# Reshaping a nanobody against transcription factor E

The target was the HTH TFE/IIEalpha-type domain of transcription factor E from Thermofilum pendens.

Target sequence: AHEALAEIAGKMFGDNAKKVMMVLASNVEVSDEDLAKDLKMDPPELRKLLNDLFEARLVKYRRARDENIGWYKYYWRITDEPIQ

Starting nanobody, numbered sequentially along the chain: QVQLVESGGGLVQAGGSLRLSCAASGRISSFDVMGWYRQAPGKQRELVAAIFLGGLTRYGDFVKGRFTISRGNAKNTVYLQMNSLSVEDTAVYYCAASRFAGPPELVRRPDEFFYWGQGTQVTVSS

A model of the two together, with the target as the first chain:
């Protein structure tokens, strides 16, 4: 199921979108900062990609206030729950 | 299909004030950061001000306390109060917004914002 969603994301938005979905499939929930590091993407470029995936209903996020930085961090996951 | 629409630009004498407004049109979602950029002829687009969900603000260095960004009562509305205007403030002012905010200092990068208005001209005469 998650591999199929990654293929769809790749066809819609390119290889980096597929890579994002594969990381999310492996980790349940990942911050955008960690995704950017893992994929070696410029953070604003990654955030634009995540916005596209969100608009396509392939990912969801939660907003959390980070005590250390005094503003928000965003944690991302695939919209459907794992079947297992 | 979100569009940002600016209003309030125009001609003003040096020392004067203007208030710019920006509101989202179309299907509306929540923006965690909204702000203003400006671009004068021959210059790069530069941050004027940004406001985050929760009220945190950031300003371009040239603002020096003269401008104030605020959120309106209506969802996804932002204002820029500009006081003590000088000829050097003449520019096209663009509203910008993003659903997700990175670390606050990144608002100085235009590519941090995913939605942009078409701009409103502000002209300050001496």
């Amino acid at each position: 199921a998650h591999e199929a969603l990654a293929e769809i994301a790749g066809k819609m938005f390119g290889d980096n979108a597929k890579k994002v979905m594969m990381v999310l499939a492996s980790n349940v929930e990942v911050s955008d900062e960690d995704l950017a590091k893992d994929l070696k993407m410029d953070p604003p470029e990654l955030r634009k990609l995540l916005n596209d995936l969100f608009e396509a209903r392939l990912v969801k996020y939660r907003r959390a206030r980070d005590e250390n930085i005094g503003w928000y961090k965003y944690y991302w996951r695939i919209t459907d729950e794992p079947i297992q | 299909q979100v569009q940002l629409v600016e209003s309030g630009g125009g001609l003003v004498q040096a020392g004067g004030s203007l208030r710019l407004s920006c509101a989202a049109s179309g299907r509306i979602s929540s923006f965690d950061v909204m702000g203003w950029y400006r671009q004068a002829p021959g210059k790069q687009r530069e941050l004027v001000a940004a406001i985050f969900l929760g009220g945190l603000t950031r300003y371009g260095d040239f603002v020096k306390g003269r401008f104030t960004i605020s959120r309106g009562n209506a969802k996804n509305t932002v204002y820029l109060q500009m006081n003590s205007l000088s000829v050097e403030d003449t520019a096209v002012y663009y509203c910008a917004a993003s659903r997700f905010a990175g670390p606050p200092e990144l608002v100085r990068r235009p590519d941090e914002f995913f939605y942009w208005g078409q701009g409103t001209q502000v002209t300050v005469s001496s």

None of these nanobodies was made or assayed, so every structure and binding effect is a prediction.

## CDR3 along the target helix

The first step changed binder phenylalanine 114 to aspartate, removing a ring that lay against the target's helical residues Arg47, Lys48 and Asn51. Predicted binding was weaker, and the starting design was retained. The aspartate only grazed Lys48 and Asn51, and binder Tyr115 lost its hydrogen bond to Asn51. Despite the positive charges nearby, no salt bridge formed, so the carboxylate may have given up some hydration for little return.

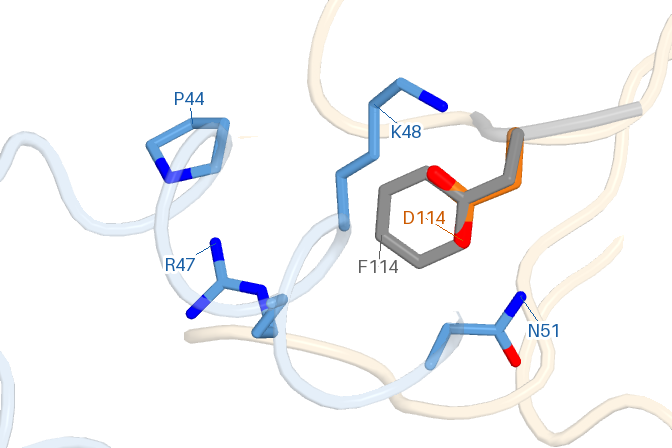
Phenylalanine 114 to aspartate beside target Arg47, Lys48 and Asn51, with the old side chain gray, the new one orange and target residues blue. In every panel, a dashed line is a polar contact in that particular model; the text counts only contacts that most of the models share.

Next came arginine 109 to phenylalanine. The arginine had formed a salt bridge with target Asp42 and rested on Pro44. The substitution was computed to be unfavorable and was dropped. The ring found no lasting partner, and binder Asp111 moved away from the same two target residues, although binder Arg27 gained a salt bridge to target Glu55.

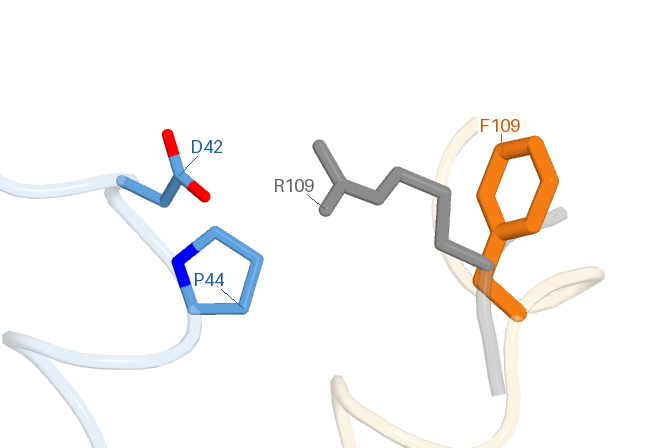
Arginine 109 to phenylalanine, with target Asp42 and Pro44.

The third step changed the same arginine 109 to tyrosine. Predicted binding was essentially unchanged, and arginine stayed. Tyrosine also failed to engage the target, so loss of the Asp42 salt bridge could hardly account for the phenylalanine result alone. The contacts did not explain why the two rings differed.

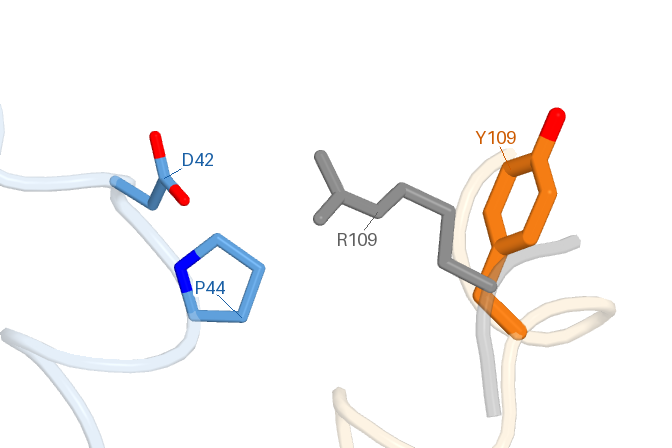
Arginine 109 to tyrosine, with target Asp42 and Pro44.

Step four took phenylalanine 100 to valine. This ring had sat between Asn51 on the target helix and Tyr61, Tyr74 and Trp76 on its strands. The substitution was predicted to be harmless but offered no gain, and was not kept. Valine still touched Tyr74 and Trp76 and picked up Arg47, which perhaps offset the loss of Asn51 and Tyr61.

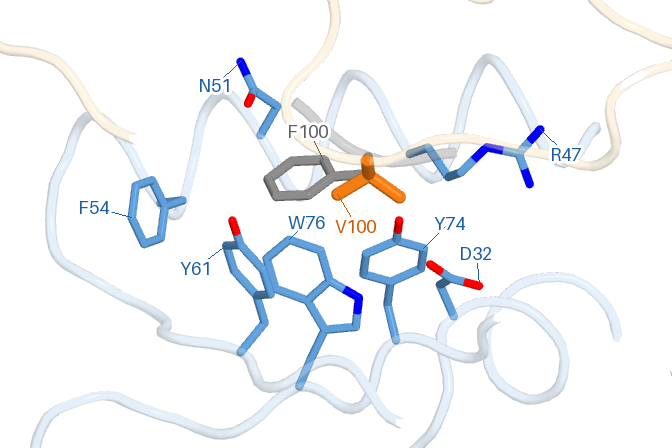
Phenylalanine 100 to valine among target Arg47, Asn51, Tyr61, Tyr74 and Trp76.

Step five combined arginine 99 to lysine, phenylalanine 100 to leucine and phenylalanine 114 to lysine. Besides removing both rings, it replaced an arginine that had hydrogen-bonded to target Asn51, leaned on Phe54 and paired with Glu55. Predicted binding was far weaker, and the set was discarded. The nanobody could no longer be placed reliably. Repulsion between the new Lys114 and target Arg47 and Lys48 was plausible, but no single substitution could be blamed.

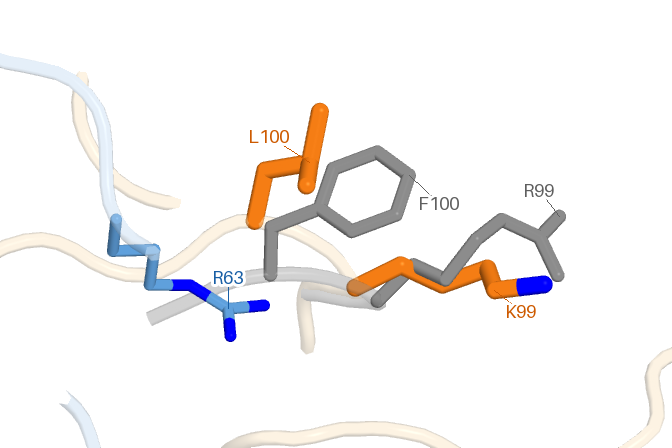
Phenylalanine 100 to leucine and arginine 99 to lysine, with the old binder laid onto the new pose and target Arg63 drawn.

## The target's strands, loop and neighboring helix

Step six changed leucine 56 to arginine in CDR2, where the leucine had made no consistent contact with the target. This was predicted to boost binding, and the variant became the best design so far. Arg56 just reached target Gly70, while binder Ala101 lost a backbone hydrogen bond to target Tyr74. A long polar side chain may have suited the exposed backbone at Gly70, though so light a contact was thin evidence.

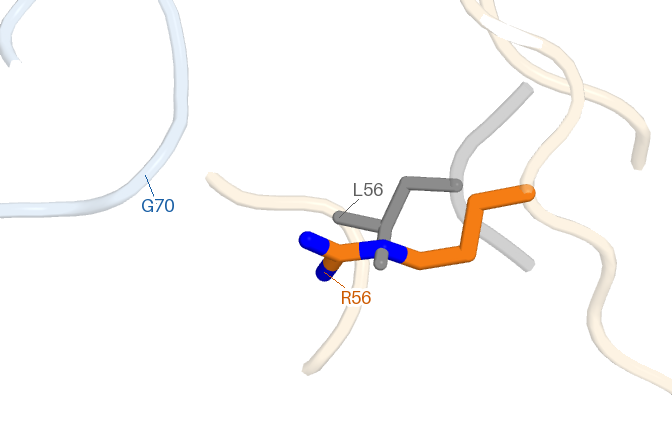
Leucine 56 to arginine near target Gly70.

With Arg56 in place, step seven introduced aspartate 32 to alanine, phenylalanine 100 to tyrosine and glutamate 112 to valine. Asp32, in CDR1, had paired with target Arg63 and hydrogen-bonded to Tyr74, while Glu112 had paired with target Arg47 and touched Pro44. Phe100 by now reached target Arg47 and Leu50 as well as its original partners. The combination was computed to be strongly unfavorable and was rejected. No dependable pose emerged, and the cost could have come from the deleted salt bridges, the added hydroxyl or both.

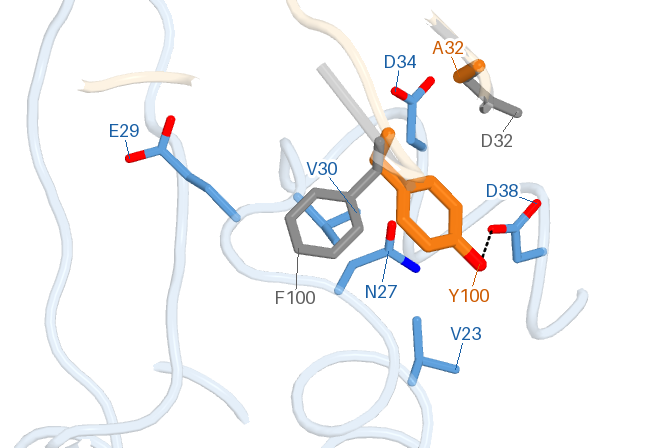
Phenylalanine 100 to tyrosine and aspartate 32 to alanine, with the old binder laid onto the new pose near target Asn27, Glu29, Val30 and Asp34.

Step eight changed arginine 56 to tyrosine, replacing the side chain that brushed target Gly70. Predicted binding hardly moved, so arginine remained. The tyrosine settled against target Trp71 as binder Phe52 lost contact with it, suggesting that one aromatic contact had simply been traded for another.

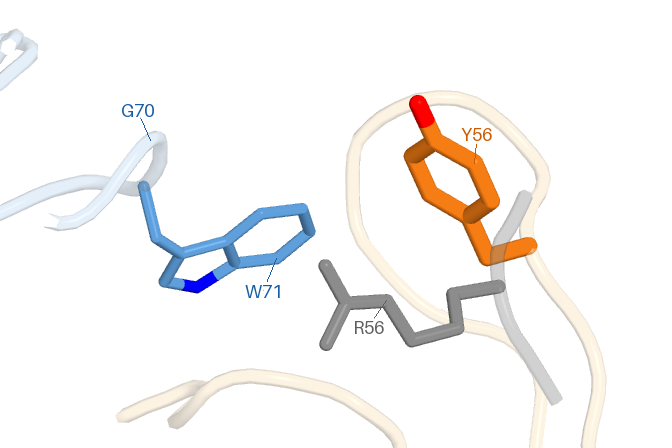
Arginine 56 to tyrosine, with target Gly70 and Trp71.

Leucine 53 to tyrosine, proline 103 to phenylalanine and tyrosine 115 to asparagine came together in step nine. Leu53 had lain against target Arg63 and Tyr72, Pro103 had skimmed target Trp71, and Tyr115 had hydrogen-bonded to target Asn51 and Glu55. The set was predicted to diminish binding sharply and was not carried forward. Without a trustworthy pose, crowding by the new rings, altered loop shape and lost hydrogen bonds all remained possible causes.

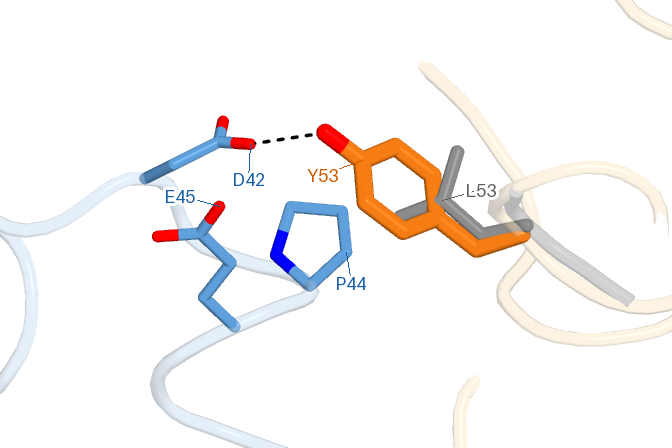
Leucine 53 to tyrosine, with the old binder laid onto the new pose near target Asp42, Pro44 and Glu45.

Step ten made phenylalanine 100 to tyrosine alone, in the pocket lined by target Arg47, Leu50, Asn51, Tyr61, Tyr74 and Trp76. It was predicted to be very harmful, and phenylalanine stayed. The binding mode again became uncertain, so this substitution could have sufficed to cause the loss in step seven. Since valine had been tolerated earlier, the pocket probably accepted a smaller nonpolar group but lacked room or a partner for the hydroxyl.

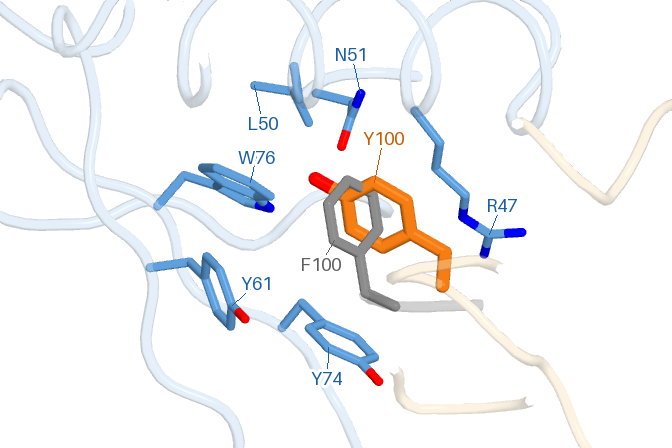
Phenylalanine 100 to tyrosine among target Arg47, Leu50, Asn51, Tyr61, Tyr74 and Trp76.

In step eleven, phenylalanine 114 to alanine trimmed away the ring that covered target Arg47, Lys48 and Asn51. The substitution was computed to be neutral and was not adopted. Alanine held on to Asn51, while binder Ser30 and Ala101 gained hydrogen bonds to target Arg63 and Tyr74, respectively. The ring thus seemed dispensable, and the earlier aspartate penalty more likely reflected the carboxylate than the smaller size.

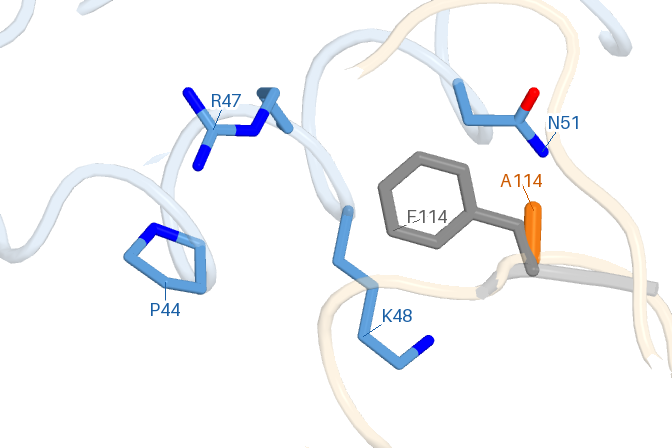
Phenylalanine 114 to alanine beside target Arg47, Lys48 and Asn51.

## Around target Trp71 and Arg63

Step twelve changed alanine 101 to proline, at a CDR3 position whose backbone hydrogen-bonded to target Trp71. Predicted binding was stronger, making this the best design so far. Proline preserved the hydrogen bond and added packing against the tryptophan. Because its ring restricts the backbone, it may also have held the loop closer to its bound shape.

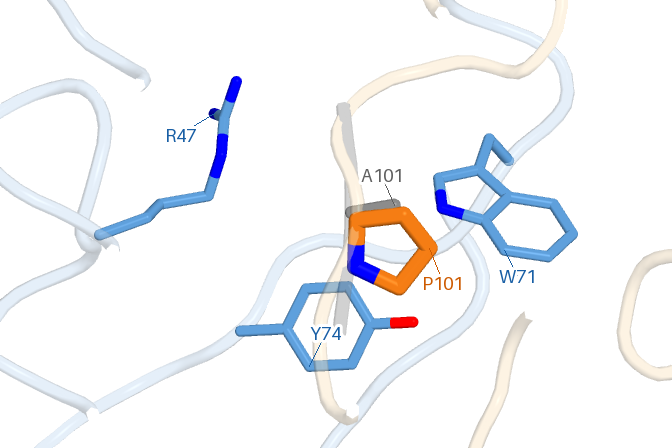
Alanine 101 to proline, with target Arg47, Trp71 and Tyr74.

Step thirteen added leucine 53 to aspartate, aspartate 111 to glutamate and phenylalanine 114 to valine. Leu53 had rested on target Arg63 and Tyr72, Asp111 had lightly touched target Pro44, and Phe114 still lay along the helix. Together they were predicted to be helpful, and all were kept. Asp53 formed a salt bridge with Arg63 and hydrogen-bonded to Tyr72 while staying packed against it. Glu111 only grazed target Pro44 and Lys48, and Val114 retained contact with target Lys48 and Asn51. The new polar bonds at position 53 offered an attractive explanation, but no variant isolated their contribution.

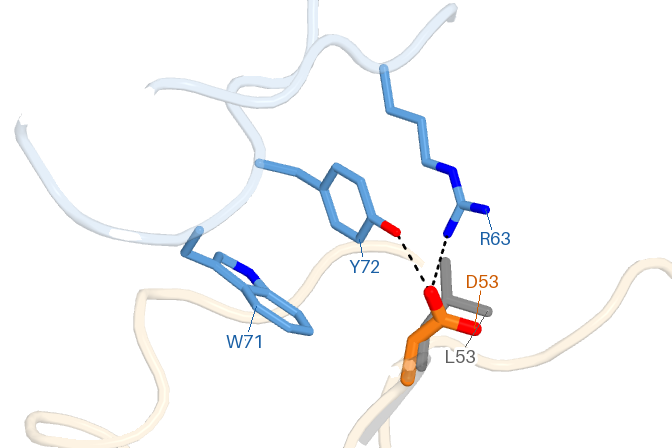
Leucine 53 to aspartate, with target Arg63, Trp71 and Tyr72.

Step fourteen took proline 101 to phenylalanine, replacing the residue that both hydrogen-bonded to target Trp71 and nestled against it. Predicted binding was slightly weaker, and proline was retained. The Phe101 backbone bonded to target Trp71 and Tyr74, but the packing on Trp71 disappeared, as did the salt bridge from binder Arg109 to target Asp42. Proline's fit or rigidity probably mattered more here than bulk.

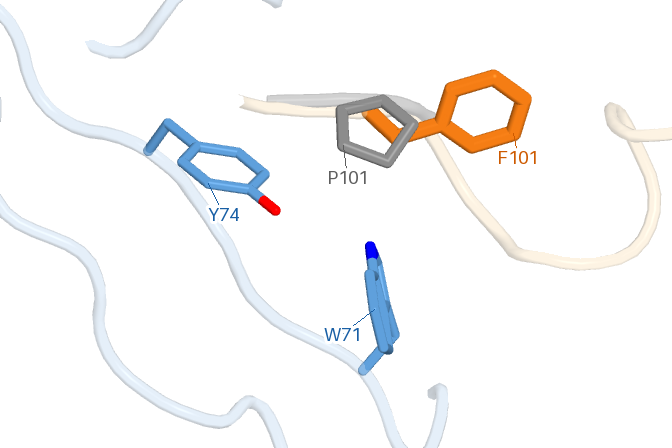
Proline 101 to phenylalanine, with target Trp71 and Tyr74.

## The interface as a whole

The best design overall came from step thirteen and differed from the start by Asp53, Arg56, Pro101, Glu111 and Val114. Its predicted binding was far stronger than the starting nanobody's, and its interface was modelled with confidence.

Final nanobody: QVQLVESGGGLVQAGGSLRLSCAASGRISSFDVMGWYRQAPGKQRELVAAIFDGGRTRYGDFVKGRFTISRGNAKNTVYLQMNSLSVEDTAVYYCAASRFPGPPELVRRPEEFVYWGQGTQVTVSS

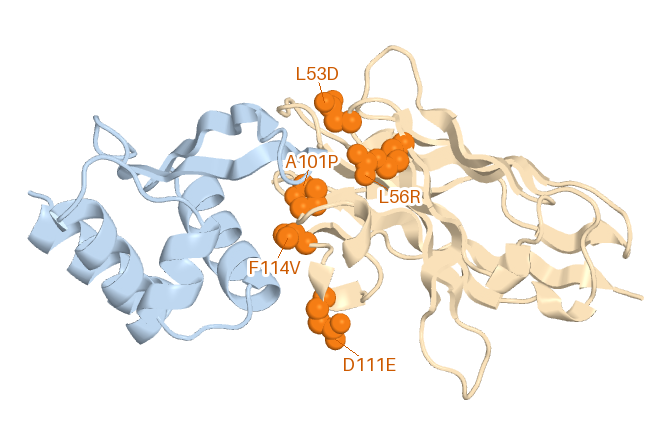
The final complex, with the target pale blue, the binder pale orange and side chains that differ from the start as orange spheres.

The predictions favored a nonpolar side chain at binder position 100, with phenylalanine filling the pocket between the target's helix and strands. They also favored proline at 101, which joined binder Asp32, Phe52 and Pro104 around target Trp71. Arginine at 56 ended up hydrogen-bonded to the backbone of target Gly70, although tyrosine served about as well.

Around this core, the favored design matched the target's charges: binder Asp32 and Asp53 met target Arg63, binder Glu112 met target Arg47, and binder Arg99 met target Glu55, beside the hydrogen bonds from binder Tyr115. These positions were changed only in groups, so their individual worth remained uncertain. Position 114 tolerated small nonpolar residues, and the salt bridge from 109 appeared optional.

Above all, the predictions argued against tyrosine at 100. They also disfavored aspartate at 114, phenylalanine at 109 and, mildly, phenylalanine in place of proline at 101.